Designing a Minibinder Against a DUF11 Domain-Containing Protein

The target is a DUF11 domain-containing protein from Hexamita inflata: MMKTSKRADEGTELDLSGRNLVNLQQQFGKLVFTFRLSISDNPLLSLDGIQVLTNLTHLNVSRTLISDFAPIQLLIQMKSITAQNCQISDLQHLQNLSNLTHLYLDSNRITDSQQLLFVKNLKRLELFWIMNNPICCETNFEAVLKENCSQVKNLNKKVVKVEAKNDNIRVSKK
The starting binder is a minibinder of 68 residues: MISNVQIAILRYRDKNGKRRRRFLALYDEDGEVKLEPLDLSDLGLPDDDSKVTSAEVLKAFRKKEGLD

A model of the two together, with the target as the first chain:
Amino acid sequence: MMKTSKRADEGTELDLSGRNLVNLQQQFGKLVFTFRLSISDNPLLSLDGIQVLTNLTHLNVSRTLISDFAPIQLLIQMKSITAQNCQISDLQHLQNLSNLTHLYLDSNRITDSQQLLFVKNLKRLELFWIMNNPICCETNFEAVLKENCSQVKNLNKKVVKVEAKNDNIRVSKK
Amino acid sequence: MISNVQIAILRYRDKNGKRRRRFLALYDEDGEVKLEPLDLSDLGLPDDDSKVTSAEVLKAFRKKEGLD
Repeated sequence: MMKTSKRADEGTELDLSGRNLVNLQQQFGKLVFTFRLSISDNPLLSLDGIQVLTNLTHLNVSRTLISDFAPIQLLIQMKSITAQNCQISDLQHLQNLSNLTHLYLDSNRITDSQQLLFVKNLKRLELFWIMNNPICCETNFEAVLKENCSQVKNLNKKVVKVEAKNDNIRVSKK
Repeated sequence: MISNVQIAILRYRDKNGKRRRRFLALYDEDGEVKLEPLDLSDLGLPDDDSKVTSAEVLKAFRKKEGLD
């Protein structure tokens, strides 16, 4: 029976958390139907090998040693990325994940506010957390964040009022 | 040579909406990390994931592969 419901497929989850994994290369060939993957709590340096999971919608890589998202840049069905307490400094490979709704990047190494340009056009983004990153210490960080992420309802755990979509360019109150 | 065998779990919902588990072997073979879905009946275990623990699956897999 090939009765599909969006929620039935979305529930398929692979849990590889806490397994002392250093790399993933060539592991997922028989598991291409994985929609939700947790590989948190591993000394993982790279997501290389994850590219074959083209159905992936939810990824948790928290408490790993990854520094960027290059291997997931073509996983366009991605809806949620949880990557807290990693070594992330570069967001460029997120810019084409247009289905992304939830992005958790607390406790990383994001320094340059120009990195927010890679998140600016993610029009479906509902939640974006980026606390405890070097970027948070920049002058006017809160205003720059709101300006570049005005589409986001939940920004750093603060619910932002969305008054009229598409025509609100929010200049944060100084 | 197979080494560093661990068991990973794939969780899914069957056609009736019941939560199920599929066990996978995670191991090193010839310098590469491998991830292989397992068939419980091939391991001599009950074909009911609710009656089987990861520890039992690990033991059965190691026995089948001649690692113990």
Every structure and every change in binding described here was computed, not measured in a laboratory.

1. It was through S3K/V33Q/E56D that the binder was first modified, and its predicted affinity for the target plainly rose. The variant became the working design. S3, in a loop, and E56, in helix 1, had no steady contact with the target before or after replacement. V33, in strand 3, had only grazed target N23, Q25 and Q27. Q33 hydrogen-bonded through its side chain to the backbone of target N20 and V22, packed on L21, and paired through its own backbone with Q27. A likely reason is polarity: glutamine can hydrogen-bond through its side chain, and valine cannot.

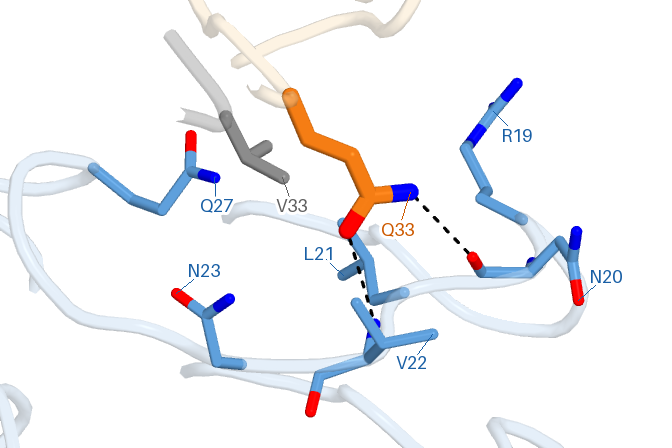
Close-up of V33Q with target residues R19, N20, L21, V22, N23 and Q27; the old side chain is gray, the new one orange and the target blue. Each close-up shows one of several predicted models, with close polar atoms joined by dashes; the description keeps to bonds found in a majority of the models.

2. I'd call I7E/R11K/L35E a loser for binding the target, and by a large predicted margin. The working design stayed as it was. In strand 1, I7 had made a backbone hydrogen bond to target R19, and R11 had paired backbone to backbone with E13. In strand 3, L35 had packed on target L16 and L31 and bonded through its backbone to Q27. The variant could not be placed with confidence, so its new contacts are unknown. Glutamate at 35 would probably have put a charge against oily leucines, but the three replacements came together and share the blame.

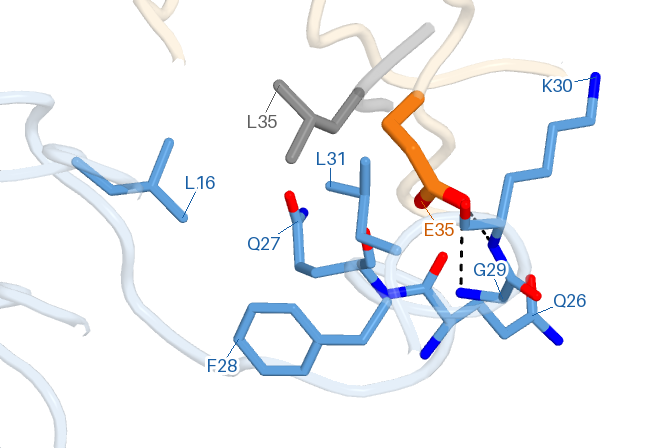
Close-up of L35E with target residues L16, Q26, Q27, F28, G29, K30 and L31.

3. R11K/Y12F/L35E was a large loss for binding, by prediction, and the working design was kept. Two of these replacements had appeared in the previous variant; the new one was Y12F, in strand 1, where Y12 had packed on target T4 and T12. Again the model gave no trustworthy placement. The charge brought to the greasy patch around target L16 and L31 remains a plausible cause. Y12F removed only a hydroxyl group, and nothing here shows what that cost by itself.

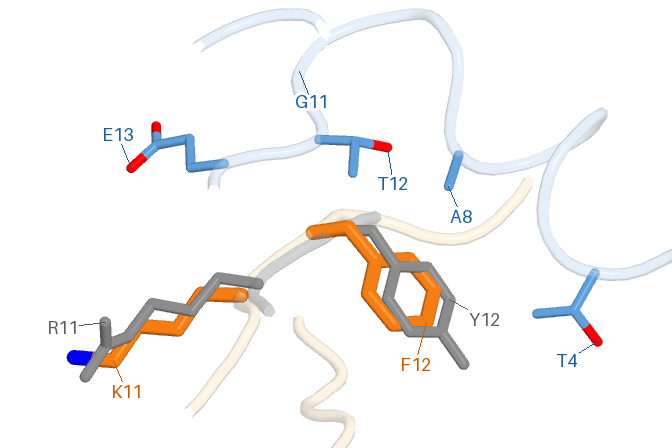
Close-up of R11K and Y12F, the variant laid onto the earlier design's pose, with target residues T4, A8, G11, T12 and E13.

4. The K15R/L26F/Q33W change was predicted to hurt binding, plainly though not drastically, and was not carried forward. K15, in a loop, touched nothing steadily in either form. F26, in strand 2, still packed on target R19 and L21, as L26 had. W33 packed on target L21, L24, Q27 and F28, and kept the backbone bond to Q27, but its side chain bonded to the backbone of N23 instead of N20 and V22. Elsewhere, the binder's Q6 lost both its hydrogen bond to the backbone of R19 and its packing there. Perhaps the bulk of the new aromatic rings disturbed neighboring contacts.

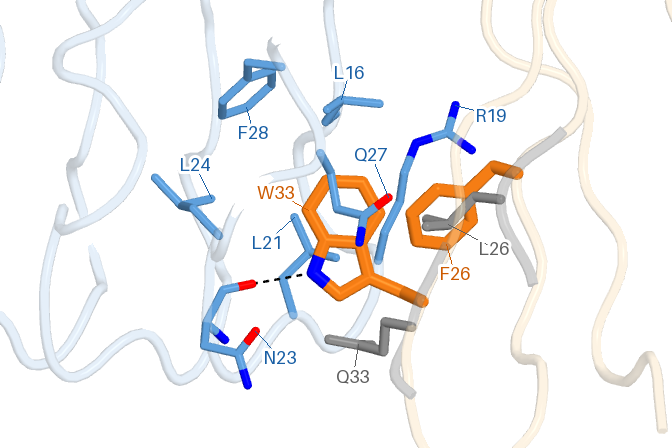
Close-up of Q33W and L26F with target residues L16, R19, L21, N23, L24, Q27 and F28.

5. Binding of this binder to the target, given Q6W/Y12S/Q33N, was predicted to drop far, and the working design stood. Q6, in strand 1, had used its side chain to bond to the backbone of target R19 and had packed on that residue. Y12 had packed on target T4 and T12, and Q33 had reached the backbone of N20 and V22. None of the replacements could be located reliably. Asparagine has the same amide group as glutamine but is shorter, so it may have fallen short at 33; serine likewise offers far less surface than tyrosine.

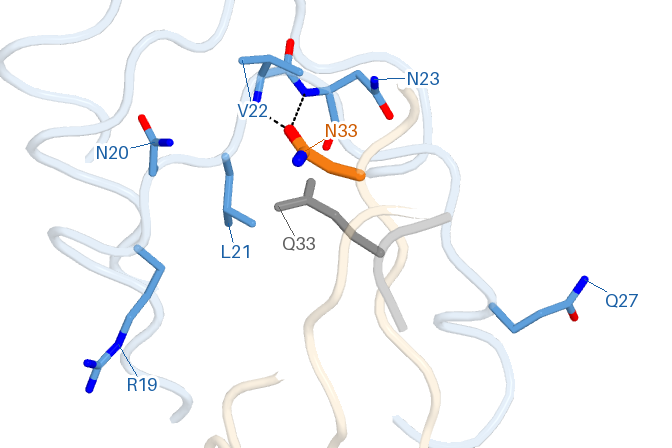
Close-up of Q33N with target residues R19, N20, L21, V22, N23 and Q27.

6. It was through Y12E/K15W/Q33R that the binder was next modified, and its predicted affinity for the target fell sharply. The working design was unchanged. Y12 had supplied an aromatic surface against target T4 and T12, while K15 had held no steady contact. Q33 had combined side-chain bonds to the backbone of N20 and V22 with packing on L21. With the variant's placement uncertain, the new contacts cannot be read. One inference is that a charge replaced a neutral side chain at both 12 and 33, but the effects cannot be separated.

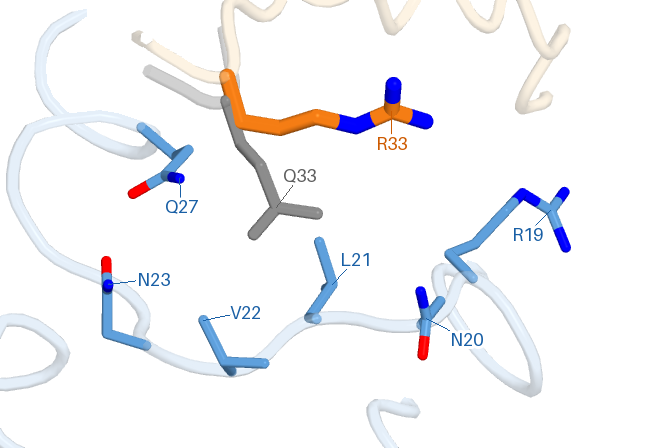
Close-up of Q33R with target residues R19, N20, L21, V22, N23 and Q27.

7. I'd call Q6L/L35F a loser for binding the target, with a large predicted drop, so the working design remained. Leucine at 6 could not replace the side-chain hydrogen bond that Q6 had made to the backbone of target R19. At 35, phenylalanine stayed oily but was larger than the leucine that had packed on target L16 and L31, and it may have been too big for the space. The model settled on no dependable arrangement, and the two effects were not isolated.

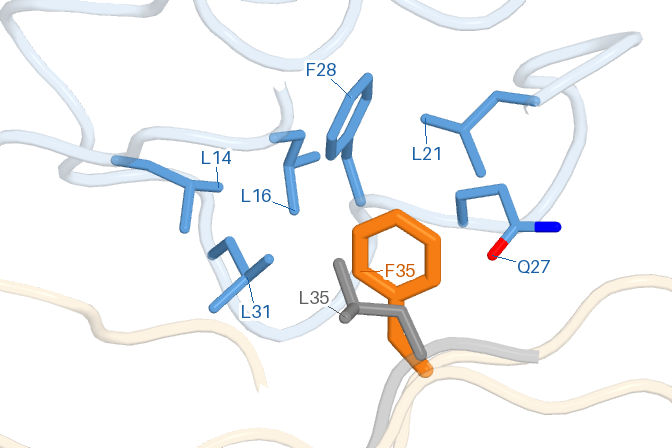
Close-up of L35F with target residues L14, L16, L21, Q27, F28 and L31.

8. I7D/R13I/Q33V was a plain loss for binding, by prediction, and was set aside. D7 kept the backbone hydrogen bond to target R19. I13, in strand 1, came only lightly against target R7, E10 and G11, where R13 had held nothing steadily. V33 kept the backbone bond to Q27 and packed on that residue, but the side-chain bonds to the backbone of N20 and V22 were gone, along with the packing on L21. Losing that polar side chain probably mattered, although two other replacements were present.

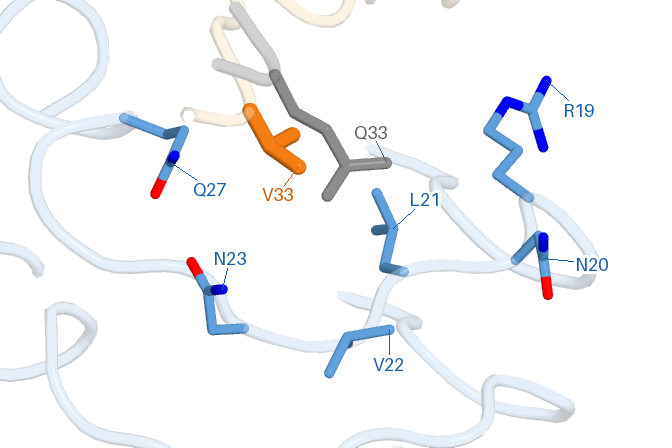
Close-up of Q33V with target residues R19, N20, L21, V22, N23 and Q27.

9. The S41E/A55E/L58E change was predicted to help binding, by a plain margin, and the variant became the working design. S41 sits in a loop, and A55 and L58 in helix 1. None had a steady contact with the target, and none of the glutamates gained one. The contacts therefore do not explain the improvement, and no single replacement can be credited.

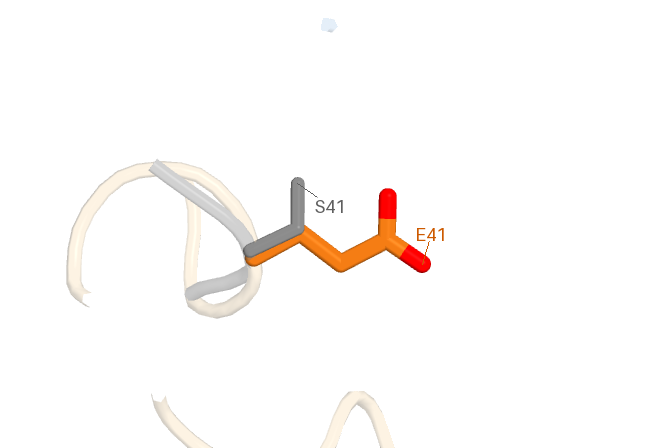
Close-up of S41E, with no target residue close enough to be drawn.

10. Binding of this binder to the target, given L10Y/L26W/L38Y, was predicted to drop far, and the working design was retained. L10, in strand 1, had packed on target T12, and L26, in strand 2, on R19 and L21; L38, in a loop, had no steady contact. All three replacements were bulky aromatics, and size may have been the trouble at the two contact positions. No confident arrangement emerged to test that idea.

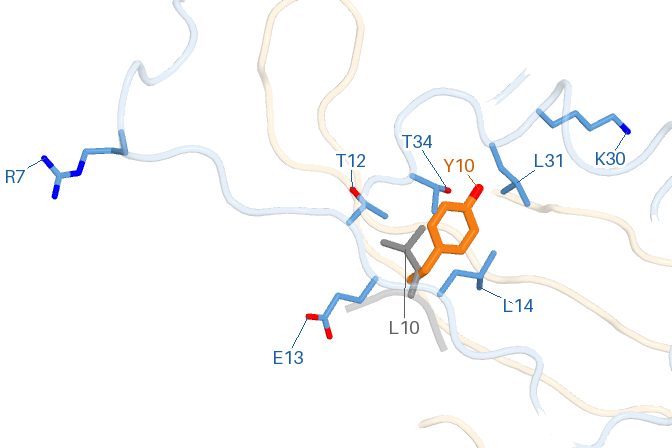
Close-up of L10Y with target residues R7, T12, E13, L14, K30, L31 and T34.

11. It was through A8V/L10H/R13Y that strand 1 was modified, and its predicted affinity for the target fell heavily. The variant was dropped. A8 had lightly touched target L14, D15, L16 and R19, L10 had packed on T12, and R13 had brushed D9. The replacements' positions could not be trusted. Histidine is more polar than leucine, which may have suited position 10 poorly, but valine's extra bulk at 8 and the loss of arginine's charge at 13 are equally open explanations.

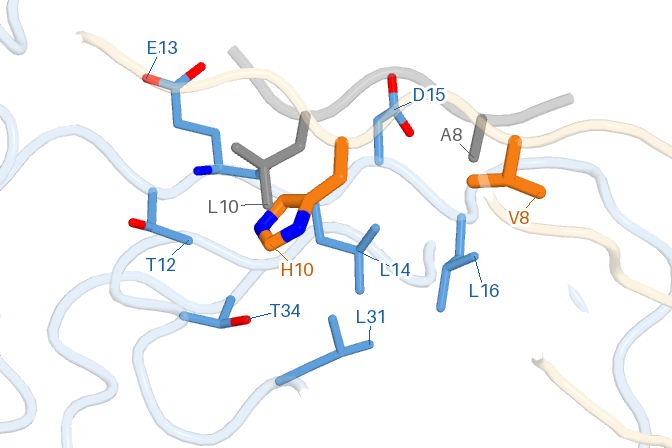
Close-up of L10H and A8V with target residues T12, E13, L14, D15, L16, L31 and T34.

12. I'd call L10I/L26I a winner for binding the target, with a plain predicted gain, and it became the working design. I10 packed on target F33 rather than T12. I26 still packed on target R19 but no longer on L21. Nearby, the binder's L24 gained packing on target L14, and its L35 on target L24. Both replacements kept an oily side chain of the same size, which probably let the surface resettle without crowding. The pair was tested together, so the credit is shared.

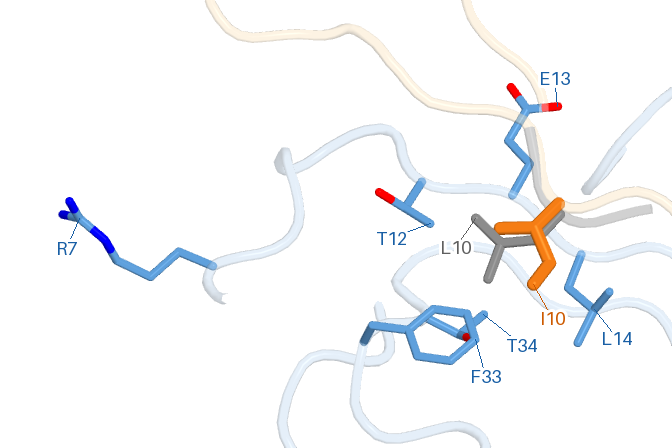
Close-up of L10I with target residues R7, T12, E13, L14, F33 and T34.

13. R11K/L24D/D47S was a large loss for binding, by prediction, and the working design held. R11 had paired backbone to backbone with target E13 and packed on it. L24, in strand 2, had packed on target L14 and L31, while D47, in a loop, had no steady contact. The variant had no reliable placement. Aspartate at 24 would likely have set a charge against two leucines, though R11K may also have contributed.

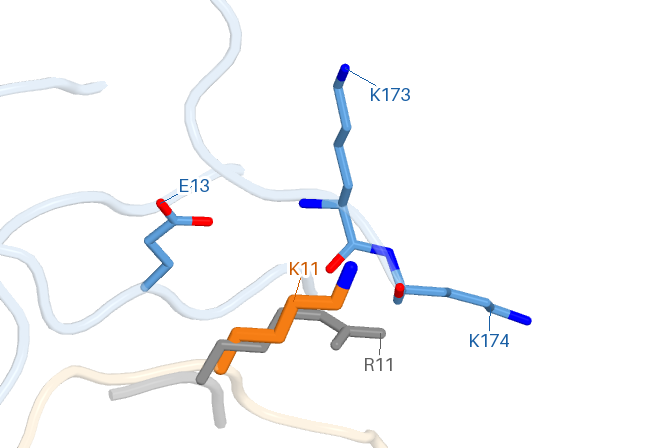
Close-up of R11K, the variant laid onto the earlier design's pose, with target residues E13, K173 and K174.

14. The I9R/R11Y/E41T change was predicted to hurt binding badly, and the working design was left alone. R9, in strand 1, still only skimmed target E13, L14 and D15, as I9 had. Y11 kept the backbone pairing with target E13 but lost the packing on it, and position 41 stayed out of contact. The binder as a whole shifted on the target. Losing arginine's positive charge beside the negative E13 may have played a part, but these modest contact changes do not fully explain so large a drop.

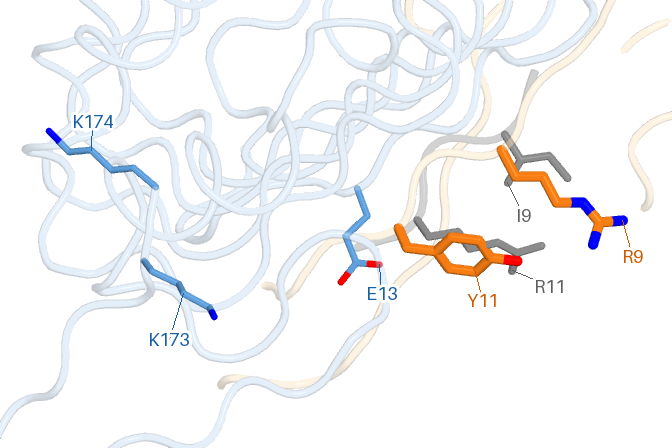
Close-up of R11Y and I9R with target residues E13, K173 and K174.

15. Binding of this binder to the target, given I9H/I10M/L35E, was predicted to drop far, so nothing was carried forward. I9 had made light contact with target E13, L14 and D15, and I10 had packed on F33. L35 had packed on target L24, Q27 and L31, with backbone bonds to Q27 and K30. No firm placement was found. Glutamate's charge again looks ill suited to the leucines around position 35, though the other two replacements cloud the reading.

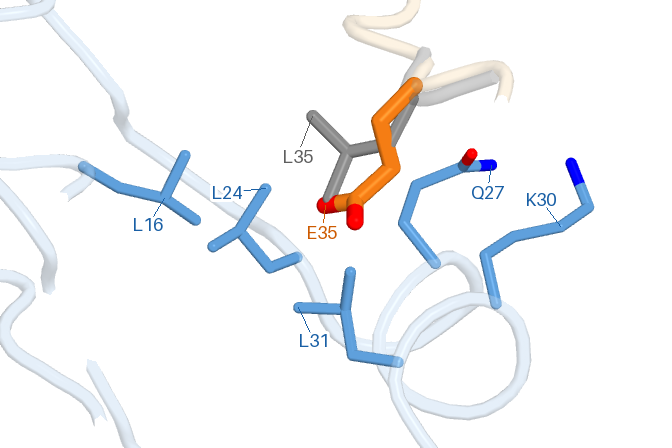
Close-up of L35E, the variant laid onto the earlier design's pose, with target residues L16, L24, Q27, K30 and L31.

16. It was through Q6W/L24M/K34T that the binder was modified, and its predicted affinity for the target fell steeply. The working design was kept. W6 merely brushed target R19, without Q6's hydrogen bond or packing. M24 held on to target L31 but lost L14. T34, in strand 3, skimmed target Q25 and Q26 where K34 had skimmed Q27. The binder also shifted, and its L35 exchanged target L24 for L16. Tryptophan's size and lack of an amide probably suited position 6 badly.

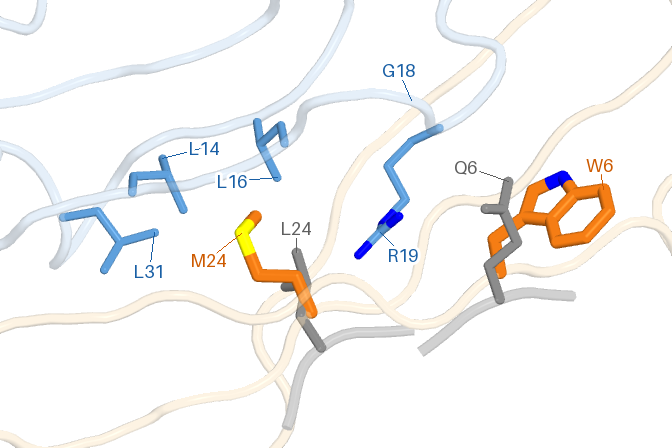
Close-up of L24M and Q6W with target residues L14, L16, G18, R19 and L31.

17. I'd call Q6H/R11D/R13K a loser for binding the target, by a large predicted margin, and the working design stood. Q6 had bonded to the backbone of target R19, R11 had packed on E13 and paired with its backbone, and R13 had grazed D9. The variant's own contacts could not be resolved. Aspartate at 11 would have faced the negative E13 with a like charge, a probable source of repulsion, but Q6H was also present.

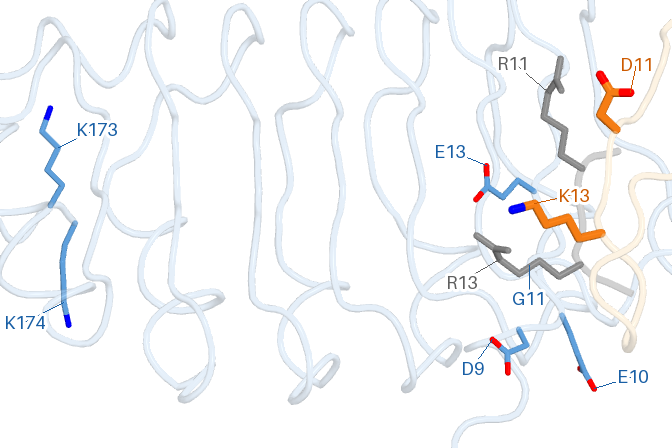
Close-up of R11D and R13K with target residues D9, E10, G11, E13, K173 and K174.

The best design overall was the variant from paragraph 12, predicted to bind far better than the starting binder: MIKNVQIAIIRYRDKNGKRRRRFLAIYDEDGEQKLEPLDLEDLGLPDDDSKVTSEDVEKAFRKKEGLD

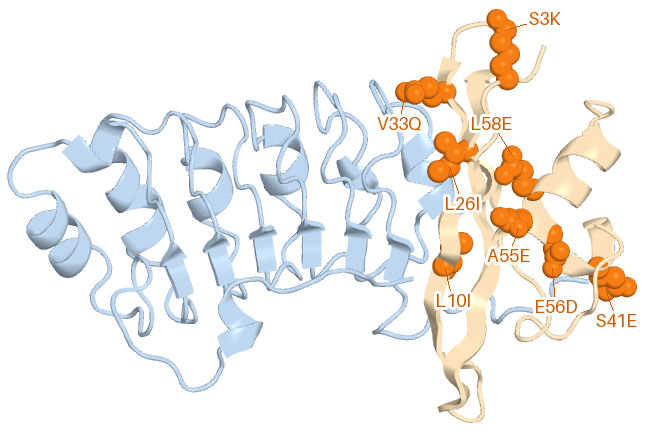
The whole final complex, with the target pale blue, the binder pale orange and the side chains that differ from the start shown as orange spheres.

What this target wants from a binder, as far as the predictions go, is an edge of strands with a few well-matched side chains. Positions 6 and 33 favor glutamine, whose side chain reaches the backbone of target R19 at one and of N20 and V22 at the other; no substitute for either glutamine appeared in an improved variant. Positions 10, 24, 26 and 35 favor oily side chains of moderate size, set against target residues such as L14, L31 and F33. Isoleucine served well at 10 and 26, and leucine at 24 and 35. Position 11 favors arginine beside target E13, and position 12 favors tyrosine against T12, though every replacement there was tested in company.

The predictions advise against charge at 24 and 35, against a negative side chain at 11, and, more tentatively, against large aromatics at 6, 10, 26, 33 and 35. Positions away from the interface, such as 3, 41, 55, 56 and 58, accepted polar or charged residues in improved variants, for reasons the contacts do not reveal.